Q: The target is a 3-hydroxyacyl-ACP dehydratase from Desulfovibrionaceae: MKLPVEAHAIIPHRDSMLLIRELTEAAEGRGTATARIGRNGIAVDESGGLDPLAFVELTAQTYAAVKGWELMQDGEEFPIGYLVGVQKFESLGTAKAGDELTIHVETVGQFEGFAVVEGAVRREETLLAELKIKLWVPEDGTEAPL

The starting design is an 83-residue minibinder: MSDYEEFEKILEKLQKRLNKSGFKVDIFKDKEKFEKLFELYKEYKKSFRGYSFFFGKYHVLIFFLIMLKKIFGVKNLLPLLIN

Backbone model:
Amino acid sequence: MKLPVEAHAIIPHRDSMLLIRELTEAAEGRGTATARIGRNGIAVDESGGLDPLAFVELTAQTYAAVKGWELMQDGEEFPIGYLVGVQKFESLGTAKAGDELTIHVETVGQFEGFAVVEGAVRREETLLAELKIKLWVPEDGTEAPL
Amino acid sequence: MSDYEEFEKILEKLQKRLNKSGFKVDIFKDKEKFEKLFELYKEYKKSFRGYSFFFGKYHVLIFFLIMLKKIFGVKNLLPLLIN
């Protein structure tokens, strides 16, 4: 499977929960996805503004797409993973319906099923958010604590 | 477990977190808003195509935080995600 690839071919999110459109770059735990903010999106308010919490989900879905695509290259199944922390979140700008976003992710640490991932969300050259998230892929289906 | 029972279980956990963080909102007191949130939960759940909302702790929590803002008008919810 060659990039770019539509995200629905990689990650299991569908319809209103699928926030990214395509994975355009992926290598060694780094990657880039695109997103078009729809007027009827789950995180879009009546004025057309995107809730900044969506930047966290955009980053998480982009990482899931990078990881999923890498596993598909090795013939492996998509694992279930959990977002278990937001270590840093800077909301630097706003987005709205009609915006085209790019989401860059880079894995900056891995230990025993945990990954620490840096993310940046842009509209063209404008940086809208920077964040660092922690994900966990349990080895045997162990449920994430609440 | 029914969708309603699953929803209640998730919201009980969310309400406990809100209380510990000093938020004044009581999700269970306003029946009209509670039912509106349940209808959105049902629509939202269809979009996972076999994923369990309950088991994706922060993933599910982000959805509920967005909906709490929309329905109950609660603000500054990001700290619930950060340790």
């Amino acid at each position: 499977m060659k990039l770019p690839v539509e995200a629905h071919a990689i990650i299991p999110h569908r319809d209103s929960m699928l926030l990214i459109r395509e994975l355009t770059e992926a290598a060694e735990g780094r990657g880039t996805a695109t997103a078009r903010i729809g007027r009827n999106g789950i995180a879009v308010d009546e004025s057309g503004g995107l809730d900044p919490l969506a930047f966290v989900e955009l980053t998480a879905q982009t990482y899931a797409a990078v990881k999923g695509w890498e596993l598909m290259q090795d013939g492996e199944e998509f694992p279930i993973g959990y977002l278990v922390g937001v270590q840093k979140f800077e909301s630097l700008g706003t987005a709205k319906a009609g915006d085209e976003l790019t989401i860059h992710v880079e894995t900056v640490g891995q230990f025993e099923g945990f990954a620490v991932v840096e993310g940046a969300v842009r509209r063209e050259e404008t940086l809208l958010a920077e964040l660092k998230i922690k994900l966990w892929v349990p080895e045997d289906g162990t449920e994430a604590p609440l | 477990m029914s969708d309603y029972e699953e929803f209640e279980k998730i919201l009980e956990k969310l309400q406990k977190r809100l209380n510990k963080s000093g938020f004044k909102v009581d999700i269970f007191k306003d029946k009209e808003k509670f039912e509106k949130l349940f209808e959105l939960y049902k629509e939202y759940k269809k979009s996972f195509r076999g994923y369990s909302f309950f088991f994706g702790k922060y993933h599910v929590l982000i959805f509920f935080l967005i909906m709490l803002k929309k329905i109950f008008g609660v603000k500054n919810l990001l700290p619930l995600l950060i340790n």

How does it sit?

A: Its second helix and the following loop lie against target residues Pro12, Arg14 and Met17. Its third helix spans the target's Ile42 loop, the helix bearing Leu53 and Glu57, and the strand from Leu83 to Gly85. Its fourth reaches target Leu53, Val86 and Phe89. All structures and binding effects here are computed, not measured, and may be mistaken.

Q: Binder Ser47 and Phe48 touch target Met17, with Ser47 also hydrogen-bonding to target Arg14, backbone to backbone. Binder Lys69 forms a salt bridge with target Asp51. What is the predicted effect of S47G/F48T/K69N on binding?

A: Strongly positive, so this becomes the parent sequence. Gly47 keeps the backbone bond, Thr48 still meets Met17, and Asn69 hydrogen-bonds to Asp51. The binder shifts, bringing its Glu43 to target Ser16 and its Phe53 to target Ala64 and Phe78. Smaller side chains may let it settle better, though no single mutation can be credited.

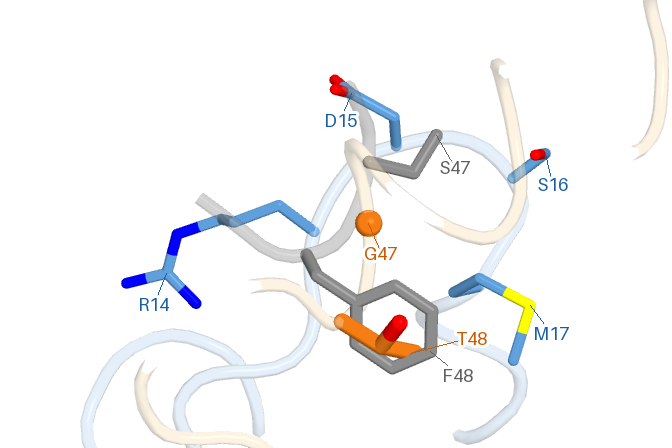
S47G/F48T beside target Arg14 to Met17, with old side chains gray, new ones orange and target residues blue. Dashes in these pictures mark polar contacts in a single prediction; the discussion ignores those that don't recur across predictions.

Q: Binder Lys46 grazes target Asp15, Gly56 grazes target Tyr82 and Leu146, and Leu78 rests on target Leu53 and Phe89. With K46Y/G56D/L78A, is the binder expected to hold on differently?

A: Yes, much more weakly. Tyr46 finds no lasting partner, Asp56 meets Tyr82, and Ala78 hardly reaches Leu53 or Phe89. The binder moves, losing hydrogen bonds to target Arg14, Ser16 and Gly81. Reduced hydrophobic packing may contribute.

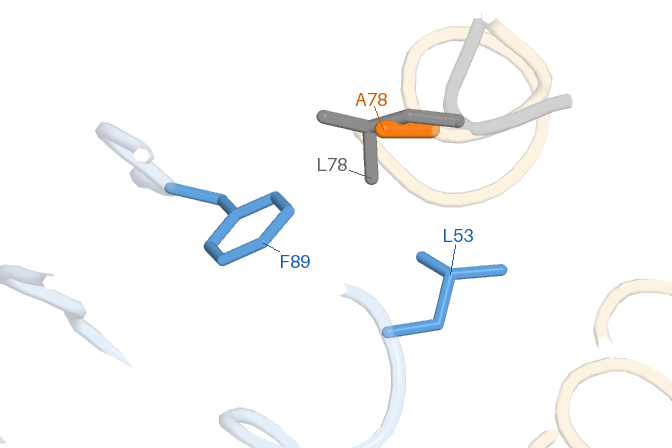
L78A beside target Leu53 and Phe89.

Q: Binder Phe54 contacts target His13, Ala60, Gln61 and Ala64 and bonds to target Gly81's backbone. Binder Leu40 brushes target Ile42, and Phe55 brushes target Gly81 to Leu83. Would L40I/F54R/F55N make the modelled complex more or less stable?

A: Less stable. Ile40 changes little, but Arg54 and Asn55 only skim target Tyr82, and binder Phe53 loses contacts as the binder shifts. This patch probably prefers an aromatic ring to a charged chain.

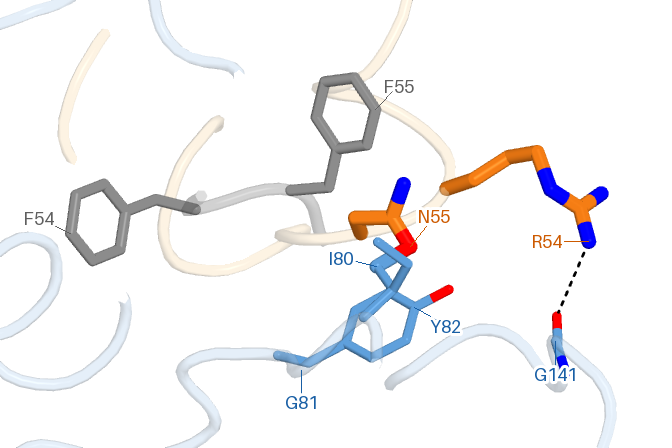
F54R/F55N near target Ile80, Gly81 and Tyr82, with the old binder laid onto the new pose.

Q: Binder Phe54 has those same partners, Ile62 touches target Leu83, and Asn83 has no lasting contact. What should F54Y/I62L/N83D do to binding?

A: Improve it, by prediction, and this becomes the parent sequence. Tyr54 keeps His13, Leu62 lies against target Leu53 and Val56, and Asp83 stays free. Leucine may fit that hydrophobic surface better, but its share is not isolated.

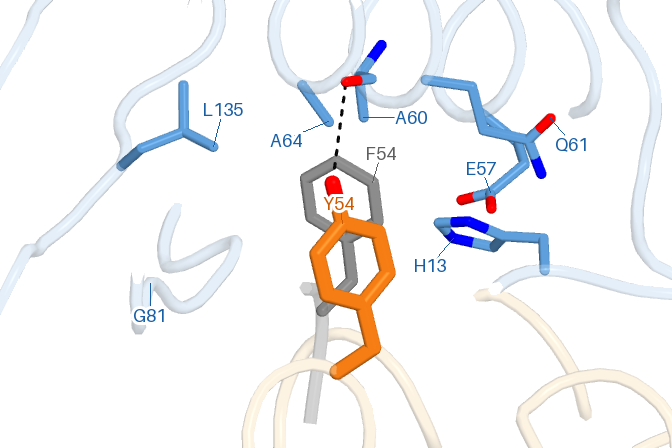
F54Y among target His13, Ala60, Gln61 and Ala64.

Q: Binder Tyr58 lines target Leu83 to Val86, hydrogen-bonding to Val86's backbone. Binder Ile66 touches target Ala43 and Leu53, and Gly56 still grazes target Tyr82 and Leu146. Does G56N/Y58A/I66L change the predicted hold?

A: Yes, it loosens greatly. Asn56 bonds to Leu83's backbone, Ala58 reaches only Leu83 and Val84, and Leu66 trades Ala43 for target Asp51. Lost packing or lost glycine flexibility could be responsible.

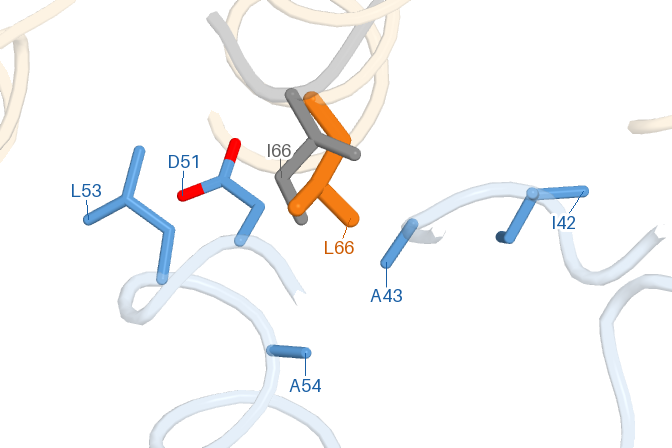
I66L near target Ala43, Asp51 and Leu53.

Q: Binder Leu78 rests on target Leu53 and Phe89. Would L78K make the computed complex more or less stable?

A: About equally stable, so the parent sequence stays. Lys78 keeps both contacts and hydrogen-bonds to Phe89's backbone. Its long carbon chain can apparently stand in for leucine.

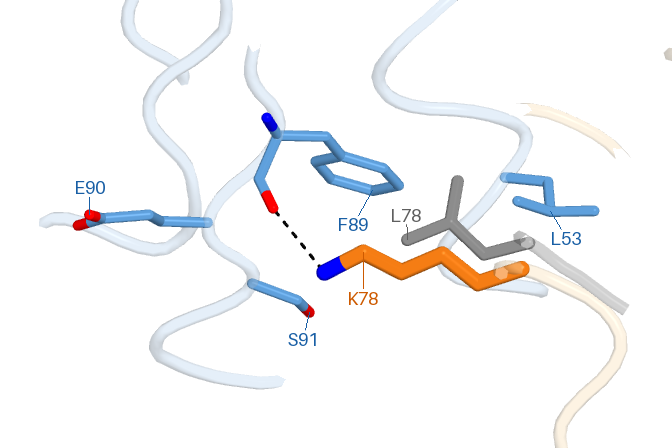
L78K beside target Leu53 and Phe89.

Q: Binder Tyr58 lies along target Leu83 to Val86. What is Y58K's predicted effect?

A: Neutral, and it is not kept. Lys58 touches only Leu83 and Val84, but binder Asp83 now hydrogen-bonds to Val86's backbone, perhaps compensating.

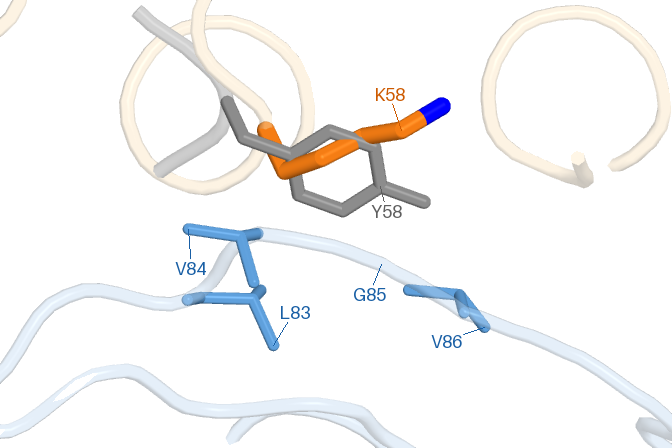
Y58K along target Leu83 to Val86.

Q: Binder Glu6 has no lasting contact, Tyr44 touches target Met17, and Gly56 grazes target Tyr82 and Leu146. Is E6L/Y44W/G56D expected to hold on differently?

A: Yes, far more weakly. Leu6 stays free, Trp44 keeps Met17, and Asp56 contacts target Tyr82 and Leu83. Binder Tyr58 loses target Val86, and binder His59 loses packing against target Glu57. A side chain at 56 may disturb these neighbors, although it has not been tested alone.

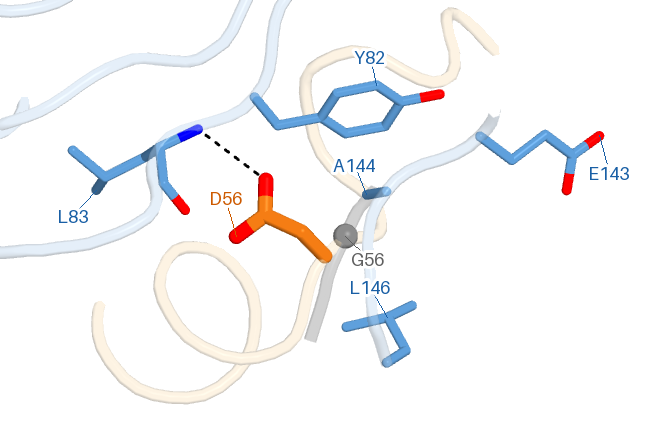
G56D near target Tyr82, Leu83 and Leu146.

Q: Binder Tyr44 sits against target Met17. Would Y44F alone make the modelled complex more or less stable?

A: Much less stable. Phe44 still touches Met17, so the contacts don't explain it. The missing hydroxyl might matter to the binder's own structure.

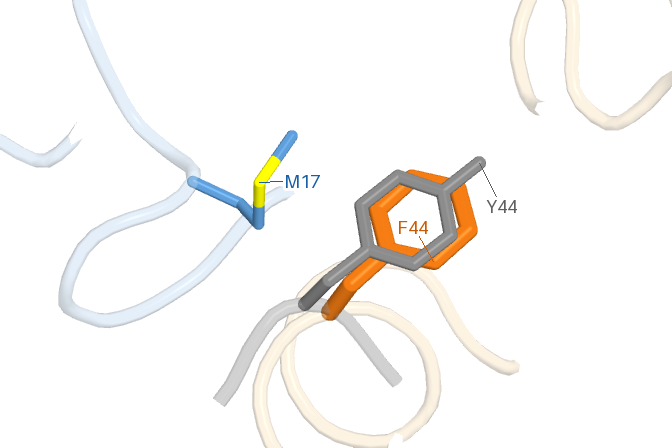
Y44F beside target Met17.

Q: Binder Leu62 covers target Leu53 and Val56. What is the predicted effect of L62P?

A: Strongly negative. Pro62 touches target Val56 and Leu83 but loses Leu53. The binder shifts, and its Tyr58 leaves target Leu83 and Val86. Proline lacks the backbone NH that a helix needs, so it probably distorts the third helix.

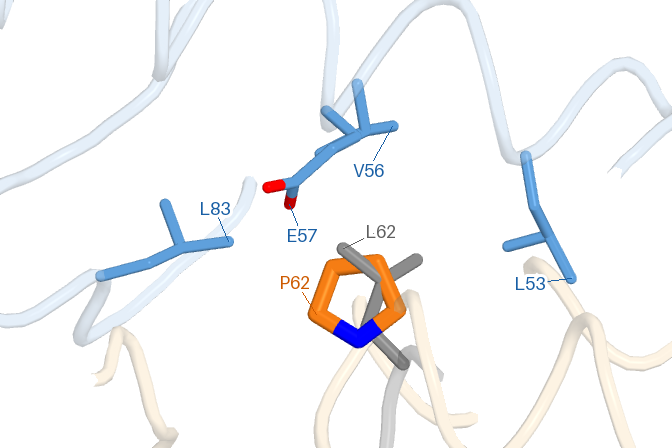
L62P near target Leu53, Val56 and Leu83.

Q: Binder Glu6 is free, Tyr44 touches target Met17, and Leu81 touches target Leu53. Does E6D/Y44P/L81A alter the predicted hold?

A: Yes, it weakens greatly. No reliable bound arrangement emerges, so the new contacts are unknown. Proline may disrupt the second helix, and alanine offers less hydrophobic surface.

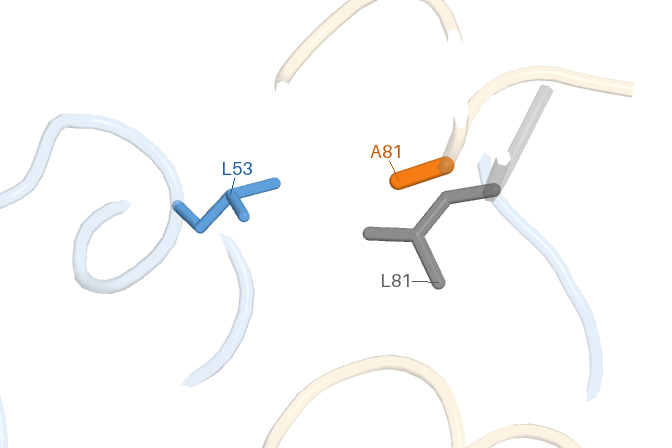
L81A with target Leu53.

Q: Binder Phe55 only brushes target Leu146. Would F55Y change the complex's computed stability?

A: Hardly, and the parent sequence stays. Tyr55 just skims target Tyr82, so its hydroxyl seems to have little to engage.

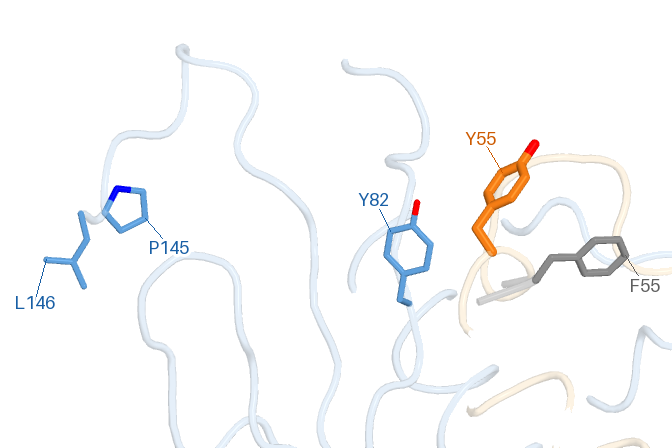
F55Y near target Tyr82, Pro145 and Leu146.

Q: Binder Tyr41, Ser52 and Lys57 make no lasting target contact. What does Y41W/S52V/K57F do to predicted binding?

A: It weakens it greatly. None of the new residues engages the target, though binder Tyr54 gains target Ile80. The contacts offer no explanation; the cost may lie in the binder's fold.

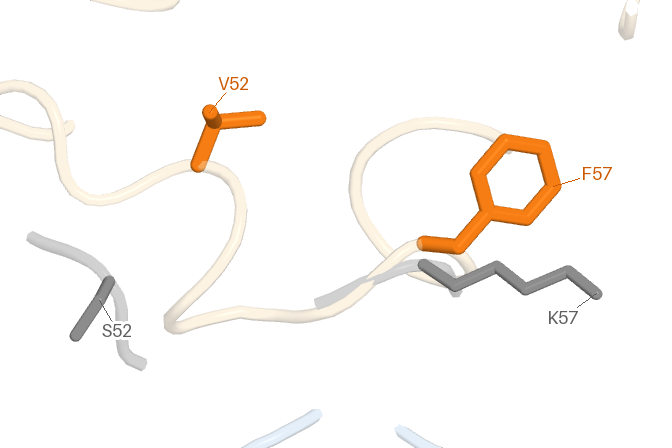
S52V/K57F, with the old binder laid onto the new pose and no target residue close enough to draw.

Q: Binder Phe63 lies against target Met17 and Ile42. Is F63W expected to hold on differently?

A: Yes, it holds on better and becomes the parent sequence. Trp63 keeps both partners, adds target Leu19, Ala43 and Glu57, and hydrogen-bonds to Glu57. The larger ring probably fills the site better while offering an NH that phenylalanine lacks.

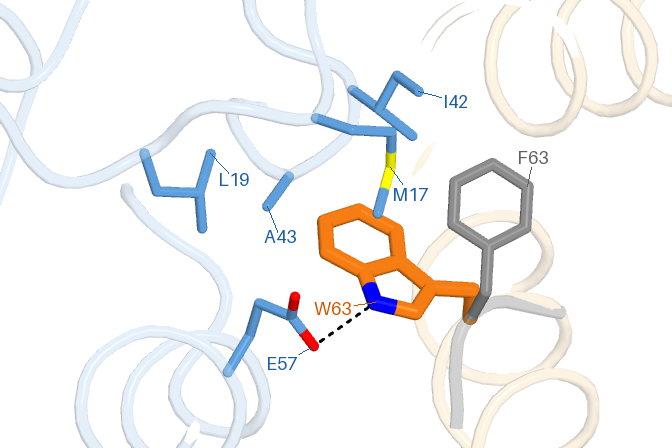
F63W among target Met17, Leu19, Ile42, Ala43 and Glu57.

Q: Binder Tyr44 touches target Met17, Tyr58 lines target Leu83 to Val86, and Met67 grazes target Ile42. Would Y44F/Y58K/M67I make the modelled complex more or less stable?

A: Much less stable. Phe44 keeps Met17, both it and Ile67 meet Ile42, and Lys58 reaches only Leu83 and Val84. Binder Trp63 loses target Ala43. Given the earlier single mutations, Y44F is the likeliest cause.

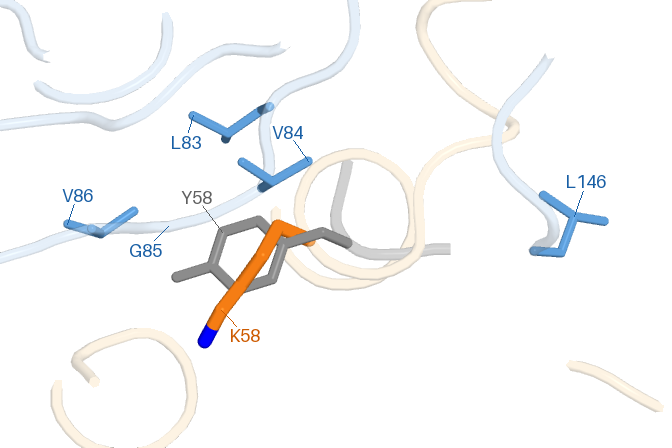
Y58K near target Leu83 to Val86 and Leu146.

Q: In this parent sequence, binder Tyr44 still touches target Met17. What is the predicted effect of Y44F alone here?

A: Negative. Phe44 keeps Met17, but binder Tyr58 loses target Val86 and binder Trp63 loses target Ala43. The hydroxyl may help position the binder indirectly, though how is unclear.

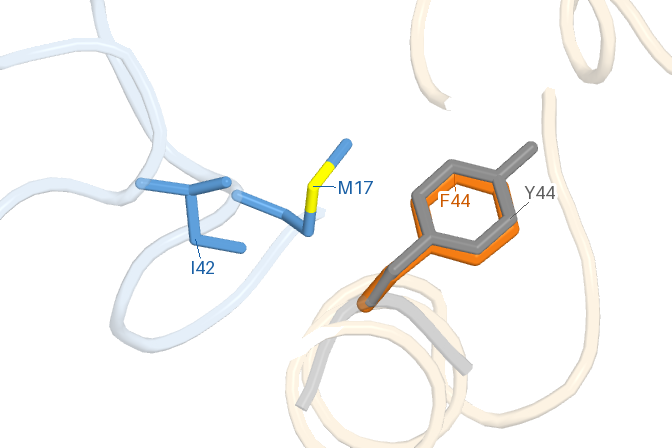
Y44F near target Met17 and Ile42.

Q: Binder Ser52 sits in a loop without lasting target contact. Does S52P change the predicted hold?

A: Not really, and it is not kept. Pro52 also stays clear, while binder Leu81 trades target Leu53 for Val86. This loop position seems to accommodate proline.

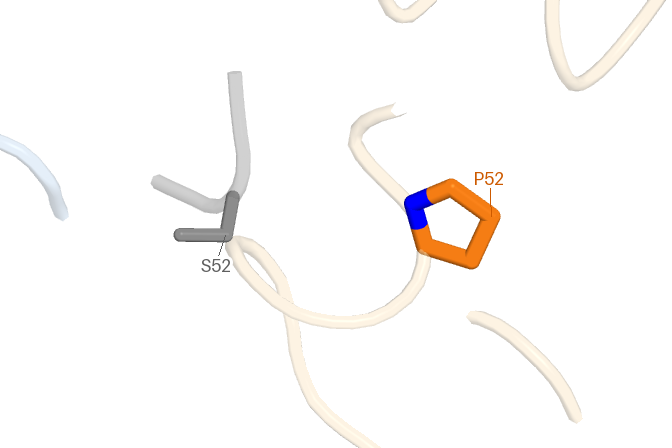
S52P, with the old binder laid onto the new pose and no target residue close enough to draw.

Q: Which design is best overall?

A: The one combining S47G/F48T/K69N, F54Y/I62L/N83D and F63W. It is predicted to bind far better than the start, with a confidently modelled interface.

Its sequence is: MSDYEEFEKILEKLQKRLNKSGFKVDIFKDKEKFEKLFELYKEYKKGTRGYSFYFGKYHVLLWFLIMLNKIFGVKNLLPLLID

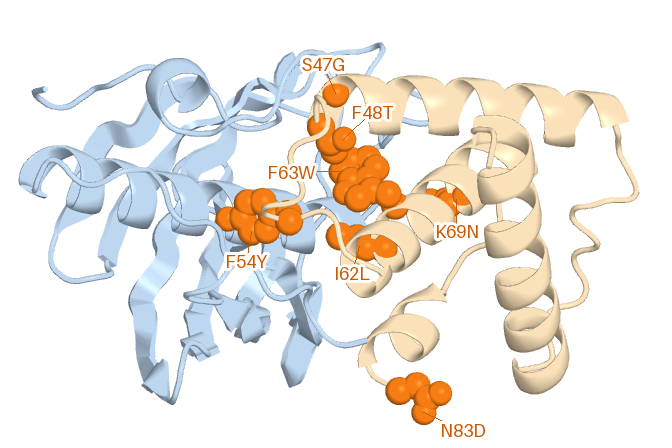
The whole final complex, with the target pale blue, the binder pale orange and side chains that differ from the start as orange spheres.

Q: What does this target want from a binder?

A: The predictions favor an intact third helix, with hydrophobic Leu62, Leu65 and Ile66 around target Leu53, and Trp63 reaching from target Met17 and Ile42 to Glu57. Polar binder residues add hydrogen bonds: Glu43 to target Ser16, His59 to target Glu57, Asn69 to target Asp51, and Lys70 to the backbone of target Gly41 and Val44.

They also favor binder Tyr44 against target Met17 and, on evidence from combined mutations, small residues at binder positions 47 and 48, an aromatic at 54 and glycine at 56. Binder positions 58 and 78 accept lysine, suggesting that length matters there more than a particular side chain.

They disfavor phenylalanine at binder position 44 and proline at 62. Alanine at 58, 78 or 81 and the added hydrophobic bulk at 41, 52 and 57 also warrant caution, though these appear only alongside other mutations.